The target is an HPt domain-containing protein from Planctomycetota, and the sequence used may be just one domain of it. The binder is an antibody Fv, its heavy and light chains marked H: and L: and each numbered sequentially. Residues without a prefix belong to the target.

Target sequence: MEFNINPNHQQQPTNRLVSTYSGDPEIHDLVVEFVREMPHRVRLANEAFMRGDRLRLQFWAHQMHGGAGGYGFLEISKKAAILEKTISTNQPLENIFQALLVVTNLCERASAN

Starting Fv: VH: EVQLVESGGGLVQPKGSLKLSCAASGFTFSIYIMNWVRQAPGKGLEWVARIQNKPFDYVTYYADSVKDRFTISRDDSQSMLYLQMNNLKTEDTAMYYCVRQGKQYWGQGTSVTVSS VL: DIQMTQSPASLSASVGETVTITCRASGNIRNFLAWFQQKQGKSPQLLVYNANNLKDGVPSRFSGSGSGTQYSLKINSLQPEDFGSYYCQHKEMERATFGGGTKLEIK

The site is mostly helical. It includes an acidic stretch (loop residue E26, then D29, E33 and E37) around L30, a patch formed by F34, G67, G70 and Y71, and basic residues such as R36, R41 and R43. All structures and binding effects here come from computation, not experiment. Each round tests a replacement against the reference, the best design up to that point.

In round 1, the H:K103→R form of the binder is predicted to grip the target about as tightly as the starting design. This CDR-H3 lysine rests against D29, and arginine turns that contact into a salt bridge. Both side chains are positive, so the exchange may add little. Lysine stays.

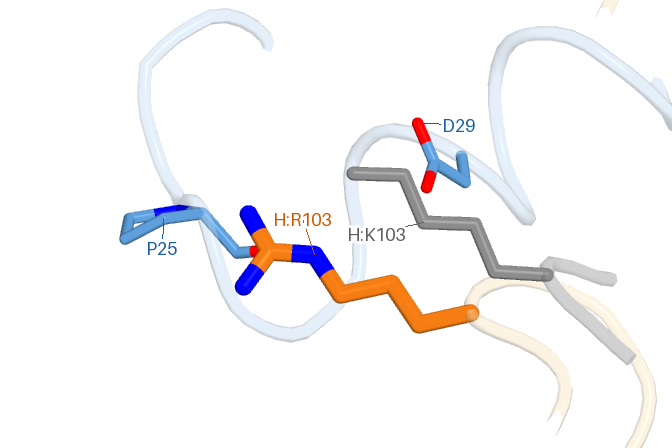
H:K103→R near P25 and D29, with the old side chain gray, the new one orange and target residues blue. Each close-up shows one of several predicted models, with close polar atoms joined by dashes; the description keeps to bonds found in a majority of the models.

According to the prediction, the L:F32→W variant of round 2 binds much like the reference. The CDR-L1 phenylalanine lies against R36 and E37, and the larger indole also reaches H40. The extra coverage brings no evident benefit and is not kept.

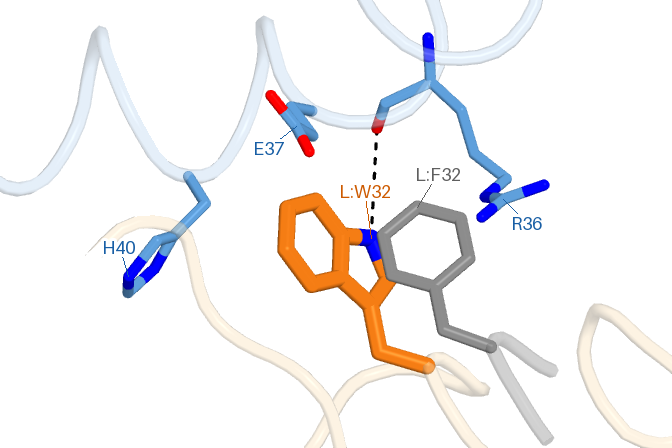
L:F32→W with R36, E37 and H40.

Round 3, L:N50→Q, leaves predicted affinity essentially where it was. Either amide at this CDR-L2 position leans on R36, so the added methylene changes little locally. Elsewhere, L:M93 picks up contact with H40. The reference stands.

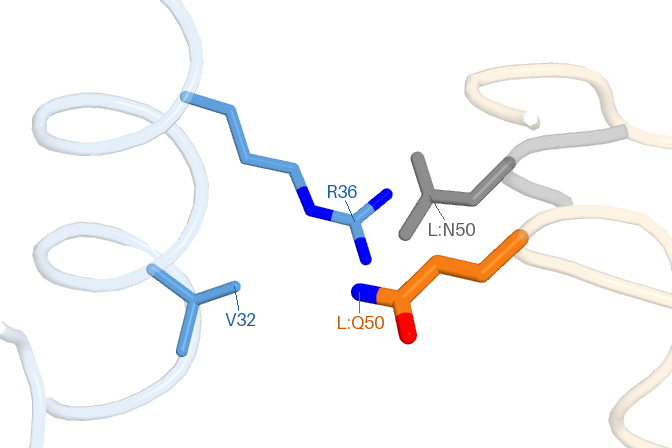
L:N50→Q beside V32 and R36.

With H:Y32→R in round 4, the modelled grip is far tighter. The CDR-H1 tyrosine hydrogen-bonds to the E26 backbone and packs against L30. Arginine preserves both interactions and adds a salt bridge to D29, while H:K103 gains a hydrogen bond to the P25 backbone. A long, positive side chain plausibly suits this spot, where a hydrophobic residue adjoins acidic ones. This design becomes the reference.

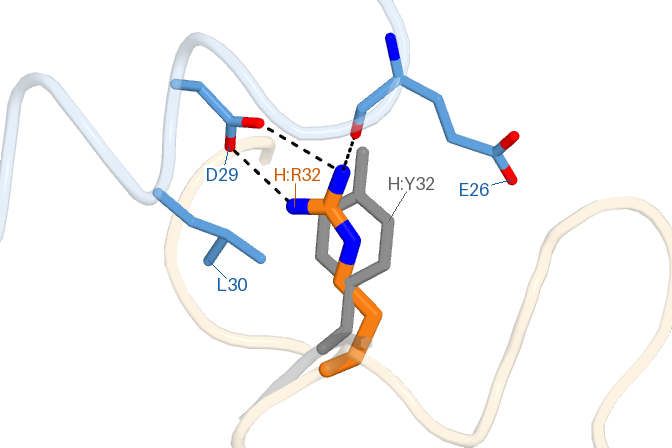
H:Y32→R with E26, D29 and L30.

The prediction has the H:F56→T variant of round 5 binding far worse than the reference. In CDR-H2, the phenylalanine ring nestles against F34, Q63, G67 and Y71. With threonine, no reliable binding arrangement emerges. A small polar side chain probably cannot fill the space beside the target's glycine and aromatic rings. Phenylalanine stays.

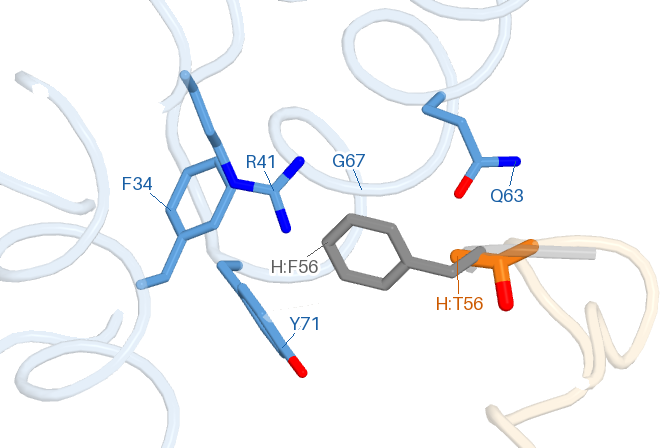
H:F56→T laid onto the earlier design's pose, with F34, R41, Q63, G67 and Y71.

For H:G102→T in round 6, computed affinity improves on the reference. The CDR-H3 glycine only grazes D29. Threonine hydrogen-bonds to it and packs against L30 and E33, apparently filling unused space with a hydroxyl for the carboxylate and a methyl for packing. The reference now carries both H:R32 and H:T102.

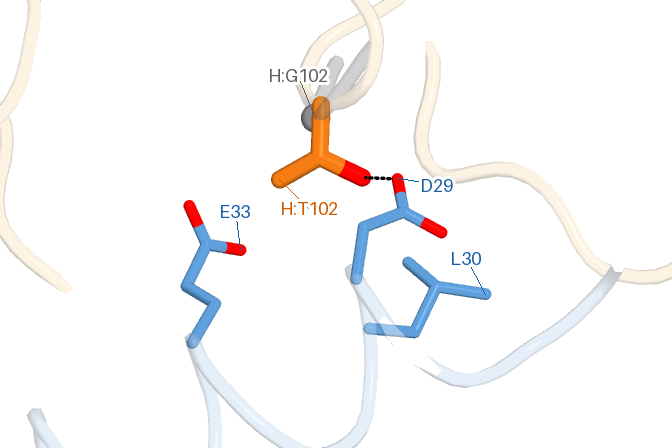
H:G102→T among D29, L30 and E33.

Round 7 returns to H:K103→R in this new setting, and the predicted grip is about as tight as the reference's. Lysine now hydrogen-bonds to the P25 backbone, lies against D29 and bonds to that residue through its own backbone. Arginine retains the first two contacts, without the salt bridge seen in round 1. The two bases look interchangeable, and lysine remains.

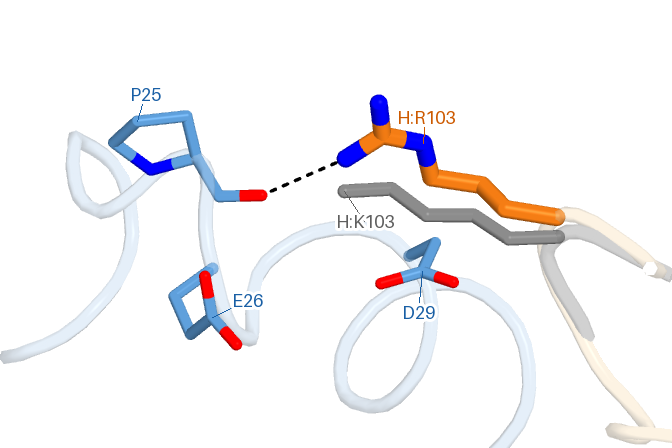
H:K103→R with P25, E26 and D29.

In round 8, the L:F32→W variant is again predicted to bind no differently from the reference. Phenylalanine here contacts only R36, and tryptophan extends to E37. A broader ring once more touches more target without an apparent return, so it is set aside.

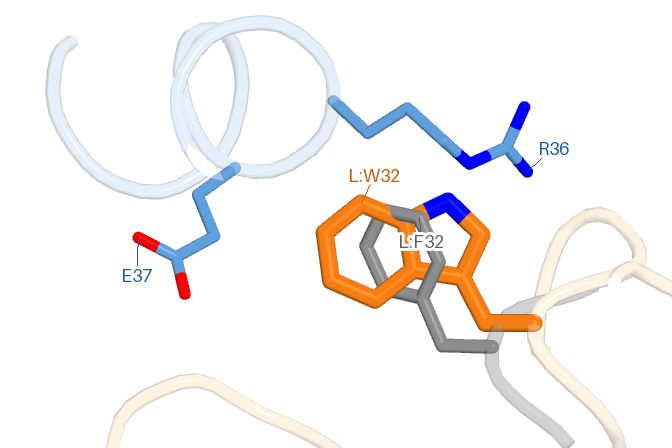
L:F32→W against R36 and E37.

Round 9, H:N53→E, brings a steep decline in predicted affinity. The CDR-H2 asparagine hydrogen-bonds to Y71, and so does glutamate. The losses lie elsewhere: H:I31 leaves E26, and the salt bridge between L:K91 and E33 disappears. The added length or negative charge may unsettle the fit against a partly acidic site, though the local contact does not explain it. Asparagine is retained.

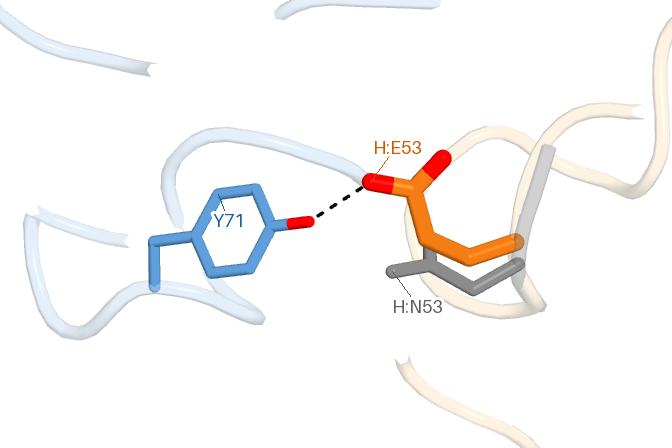
H:N53→E next to Y71.

The H:R32→H form in round 10 is modelled to hold the target about as tightly as the reference. Histidine keeps the packing on L30 but gives up the D29 salt bridge and the E26 backbone bond. H:T102 switches its hydrogen bond from D29 to E33, H:Q101 loses its bond to E33, and L:R30 settles against R43. This rearrangement may compensate. The salt bridge is thus dispensable with H:T102 present, and the contacts do not fully explain how histidine can match arginine when tyrosine earlier fell short. Arginine stays.

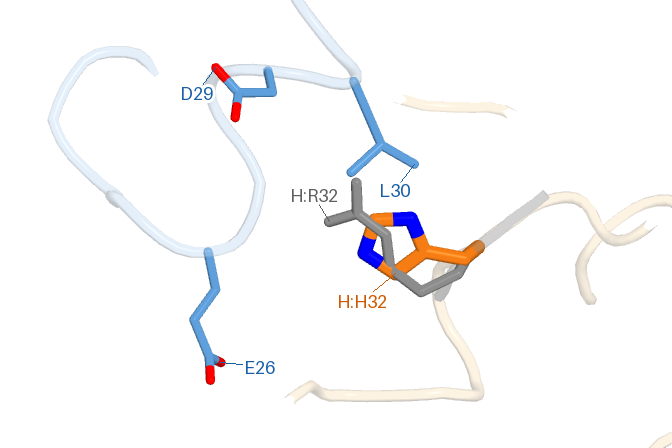
H:R32→H with E26, D29 and L30.

By the prediction, the H:I31→S variant of round 11 binds worse than the reference. The CDR-H1 isoleucine packs against E26 and L30, whereas serine merely brushes them and I27. The loss of nonpolar bulk over L30 is the likely cost, and the replacement is dropped.

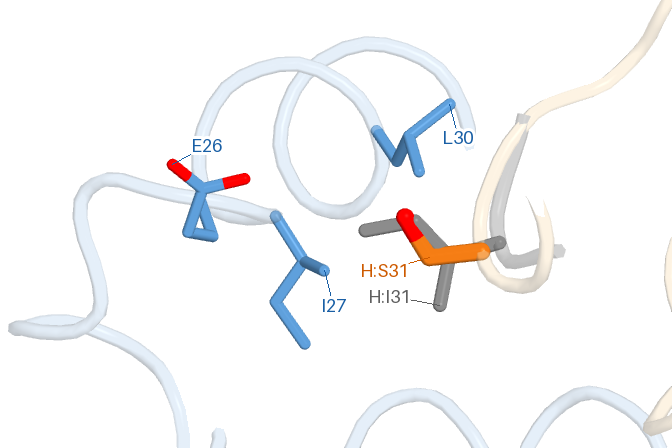
H:I31→S near E26, I27 and L30.

Predicted affinity for H:Q101→L, in round 12, shows no real departure from the reference. The CDR-H3 glutamine hydrogen-bonds to E33, while leucine makes no consistent contact with the target. That bond seems to contribute little, in keeping with its loss in round 10. Glutamine is kept.

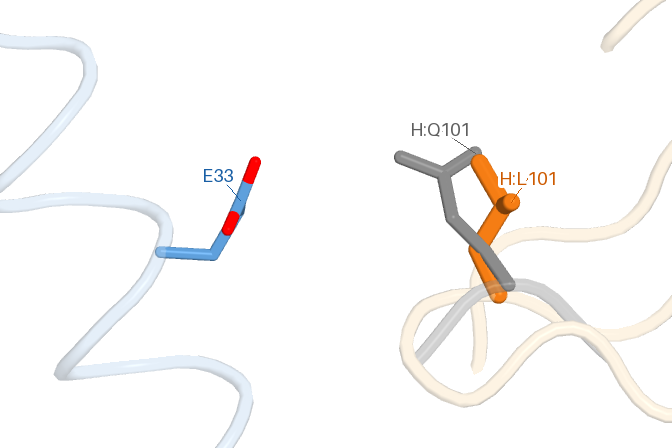
H:Q101→L beside E33.

In round 13, the H:K103→L form is predicted to grip far less tightly. Lysine's contacts with P25 and D29 vanish, leucine finds no lasting partner, and the binder sits differently on the target. Leucine offers neither charge nor a side-chain hydrogen-bond donor, which suggests that these help position the Fv. The reference is unchanged.

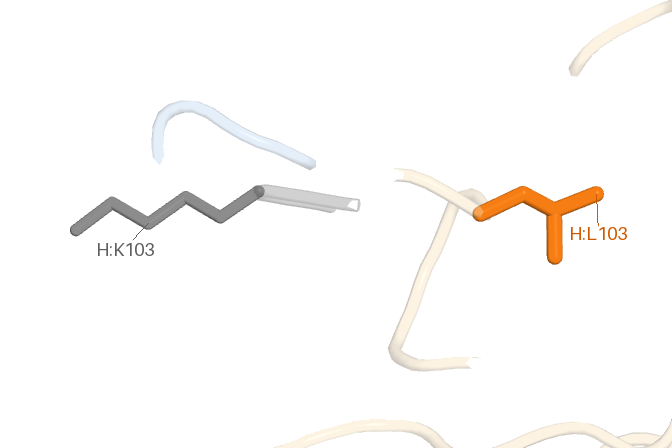
H:K103→L with the old binder laid onto the new pose and no target residue near enough to draw.

The H:T28→K variant of round 14 is expected to bind about as well as the reference. The CDR-H1 threonine hydrogen-bonds to E26 and packs against it. Lysine keeps the packing and bonds through its backbone, but forms no salt bridge. Placing a positive charge near an acid is evidently not enough, and threonine remains.

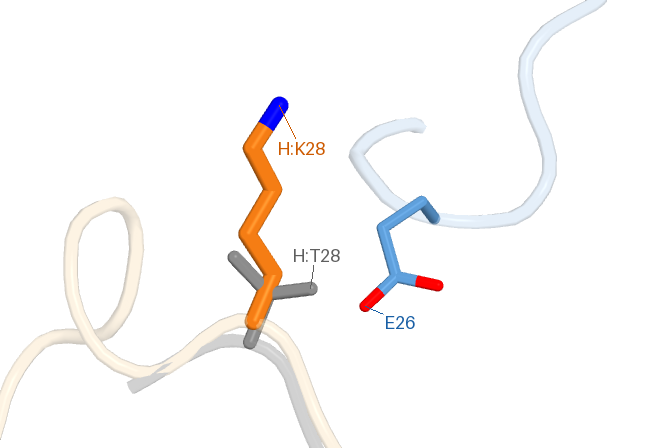
H:T28→K at E26.

With H:K103→Y in round 15, computed affinity falls far below the reference. In place of lysine's hold on P25 and D29, tyrosine yields no dependable model of the complex. It can donate a hydrogen bond, but it is neutral and bulky. Taken with arginine and leucine, this points to a need for a flexible, positive side chain. Lysine stays.

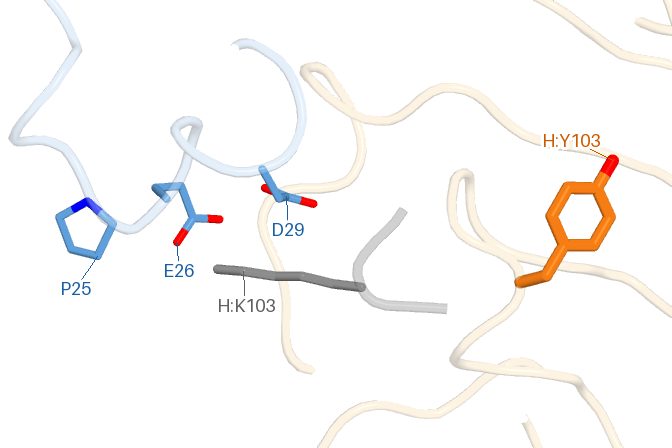
H:K103→Y laid onto the earlier design's pose, with P25, E26 and D29.

Round 16, H:R32→V, loosens the modelled grip. Valine holds none of arginine's contacts with E26, D29 and L30, and H:T102 also loses its bond to D29 and its packing on E33. Unlike histidine, valine seems too short to stay against L30 or support the neighbouring contacts. It is not adopted.

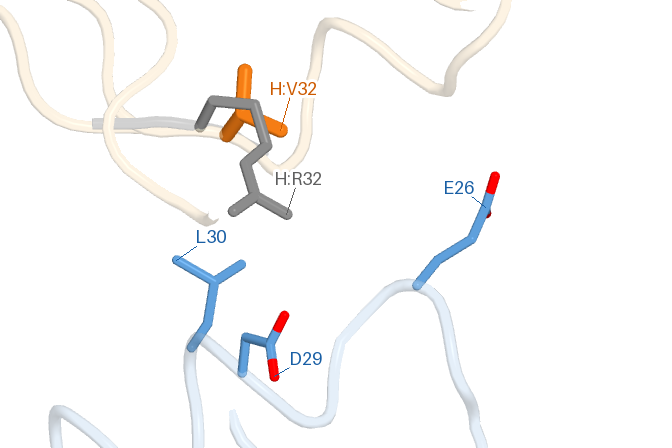
H:R32→V with E26, D29 and L30.

According to the prediction, the H:T28→S variant of round 17 binds much as the reference does. Serine only skims E26, giving up threonine's hydrogen bond and packing. Since lysine is also tolerated, this side chain appears to carry little of the interface. Threonine is retained.

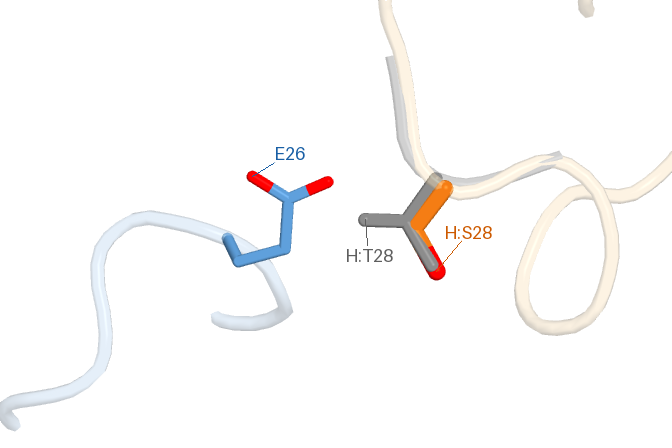
H:T28→S near E26.

The best design overall is the one from round 6, H:Y32→R + H:G102→T. It is predicted to bind far better than the starting Fv, and its interface is modelled with confidence.

Final Fv: VH: EVQLVESGGGLVQPKGSLKLSCAASGFTFSIRIMNWVRQAPGKGLEWVARIQNKPFDYVTYYADSVKDRFTISRDDSQSMLYLQMNNLKTEDTAMYYCVRQTKQYWGQGTSVTVSS VL: DIQMTQSPASLSASVGETVTITCRASGNIRNFLAWFQQKQGKSPQLLVYNANNLKDGVPSRFSGSGSGTQYSLKINSLQPEDFGSYYCQHKEMERATFGGGTKLEIK

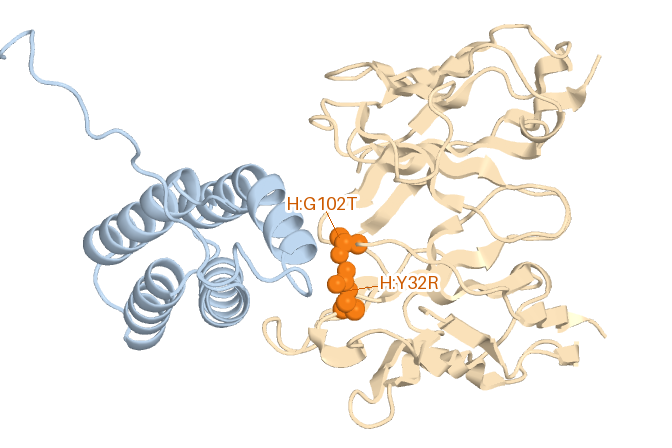
The final complex, with the target pale blue, the binder pale orange and side chains that differ from the start as orange spheres.

The predictions favor a binder that surrounds E26, D29, L30 and E33 with hydrogen-bond donors, positive charge and close packing. H:32 does well with arginine, or with histidine in the presence of H:T102, and both reach L30. H:102 prefers threonine to glycine, H:103 needs lysine or arginine among the residues tried, and H:31 benefits from isoleucine's nonpolar bulk. At the patch around F34, G67 and Y71, the predictions favor the aromatic ring of H:F56 and the neutral amide of H:N53.

They disfavor small side chains at H:31, H:32 and H:56, glutamate at H:53, and leucine or tyrosine at H:103. H:28, H:101, L:32 and L:50 tolerate the replacements tried but gain nothing from them, so an added contact alone is a poor guide to tighter predicted binding.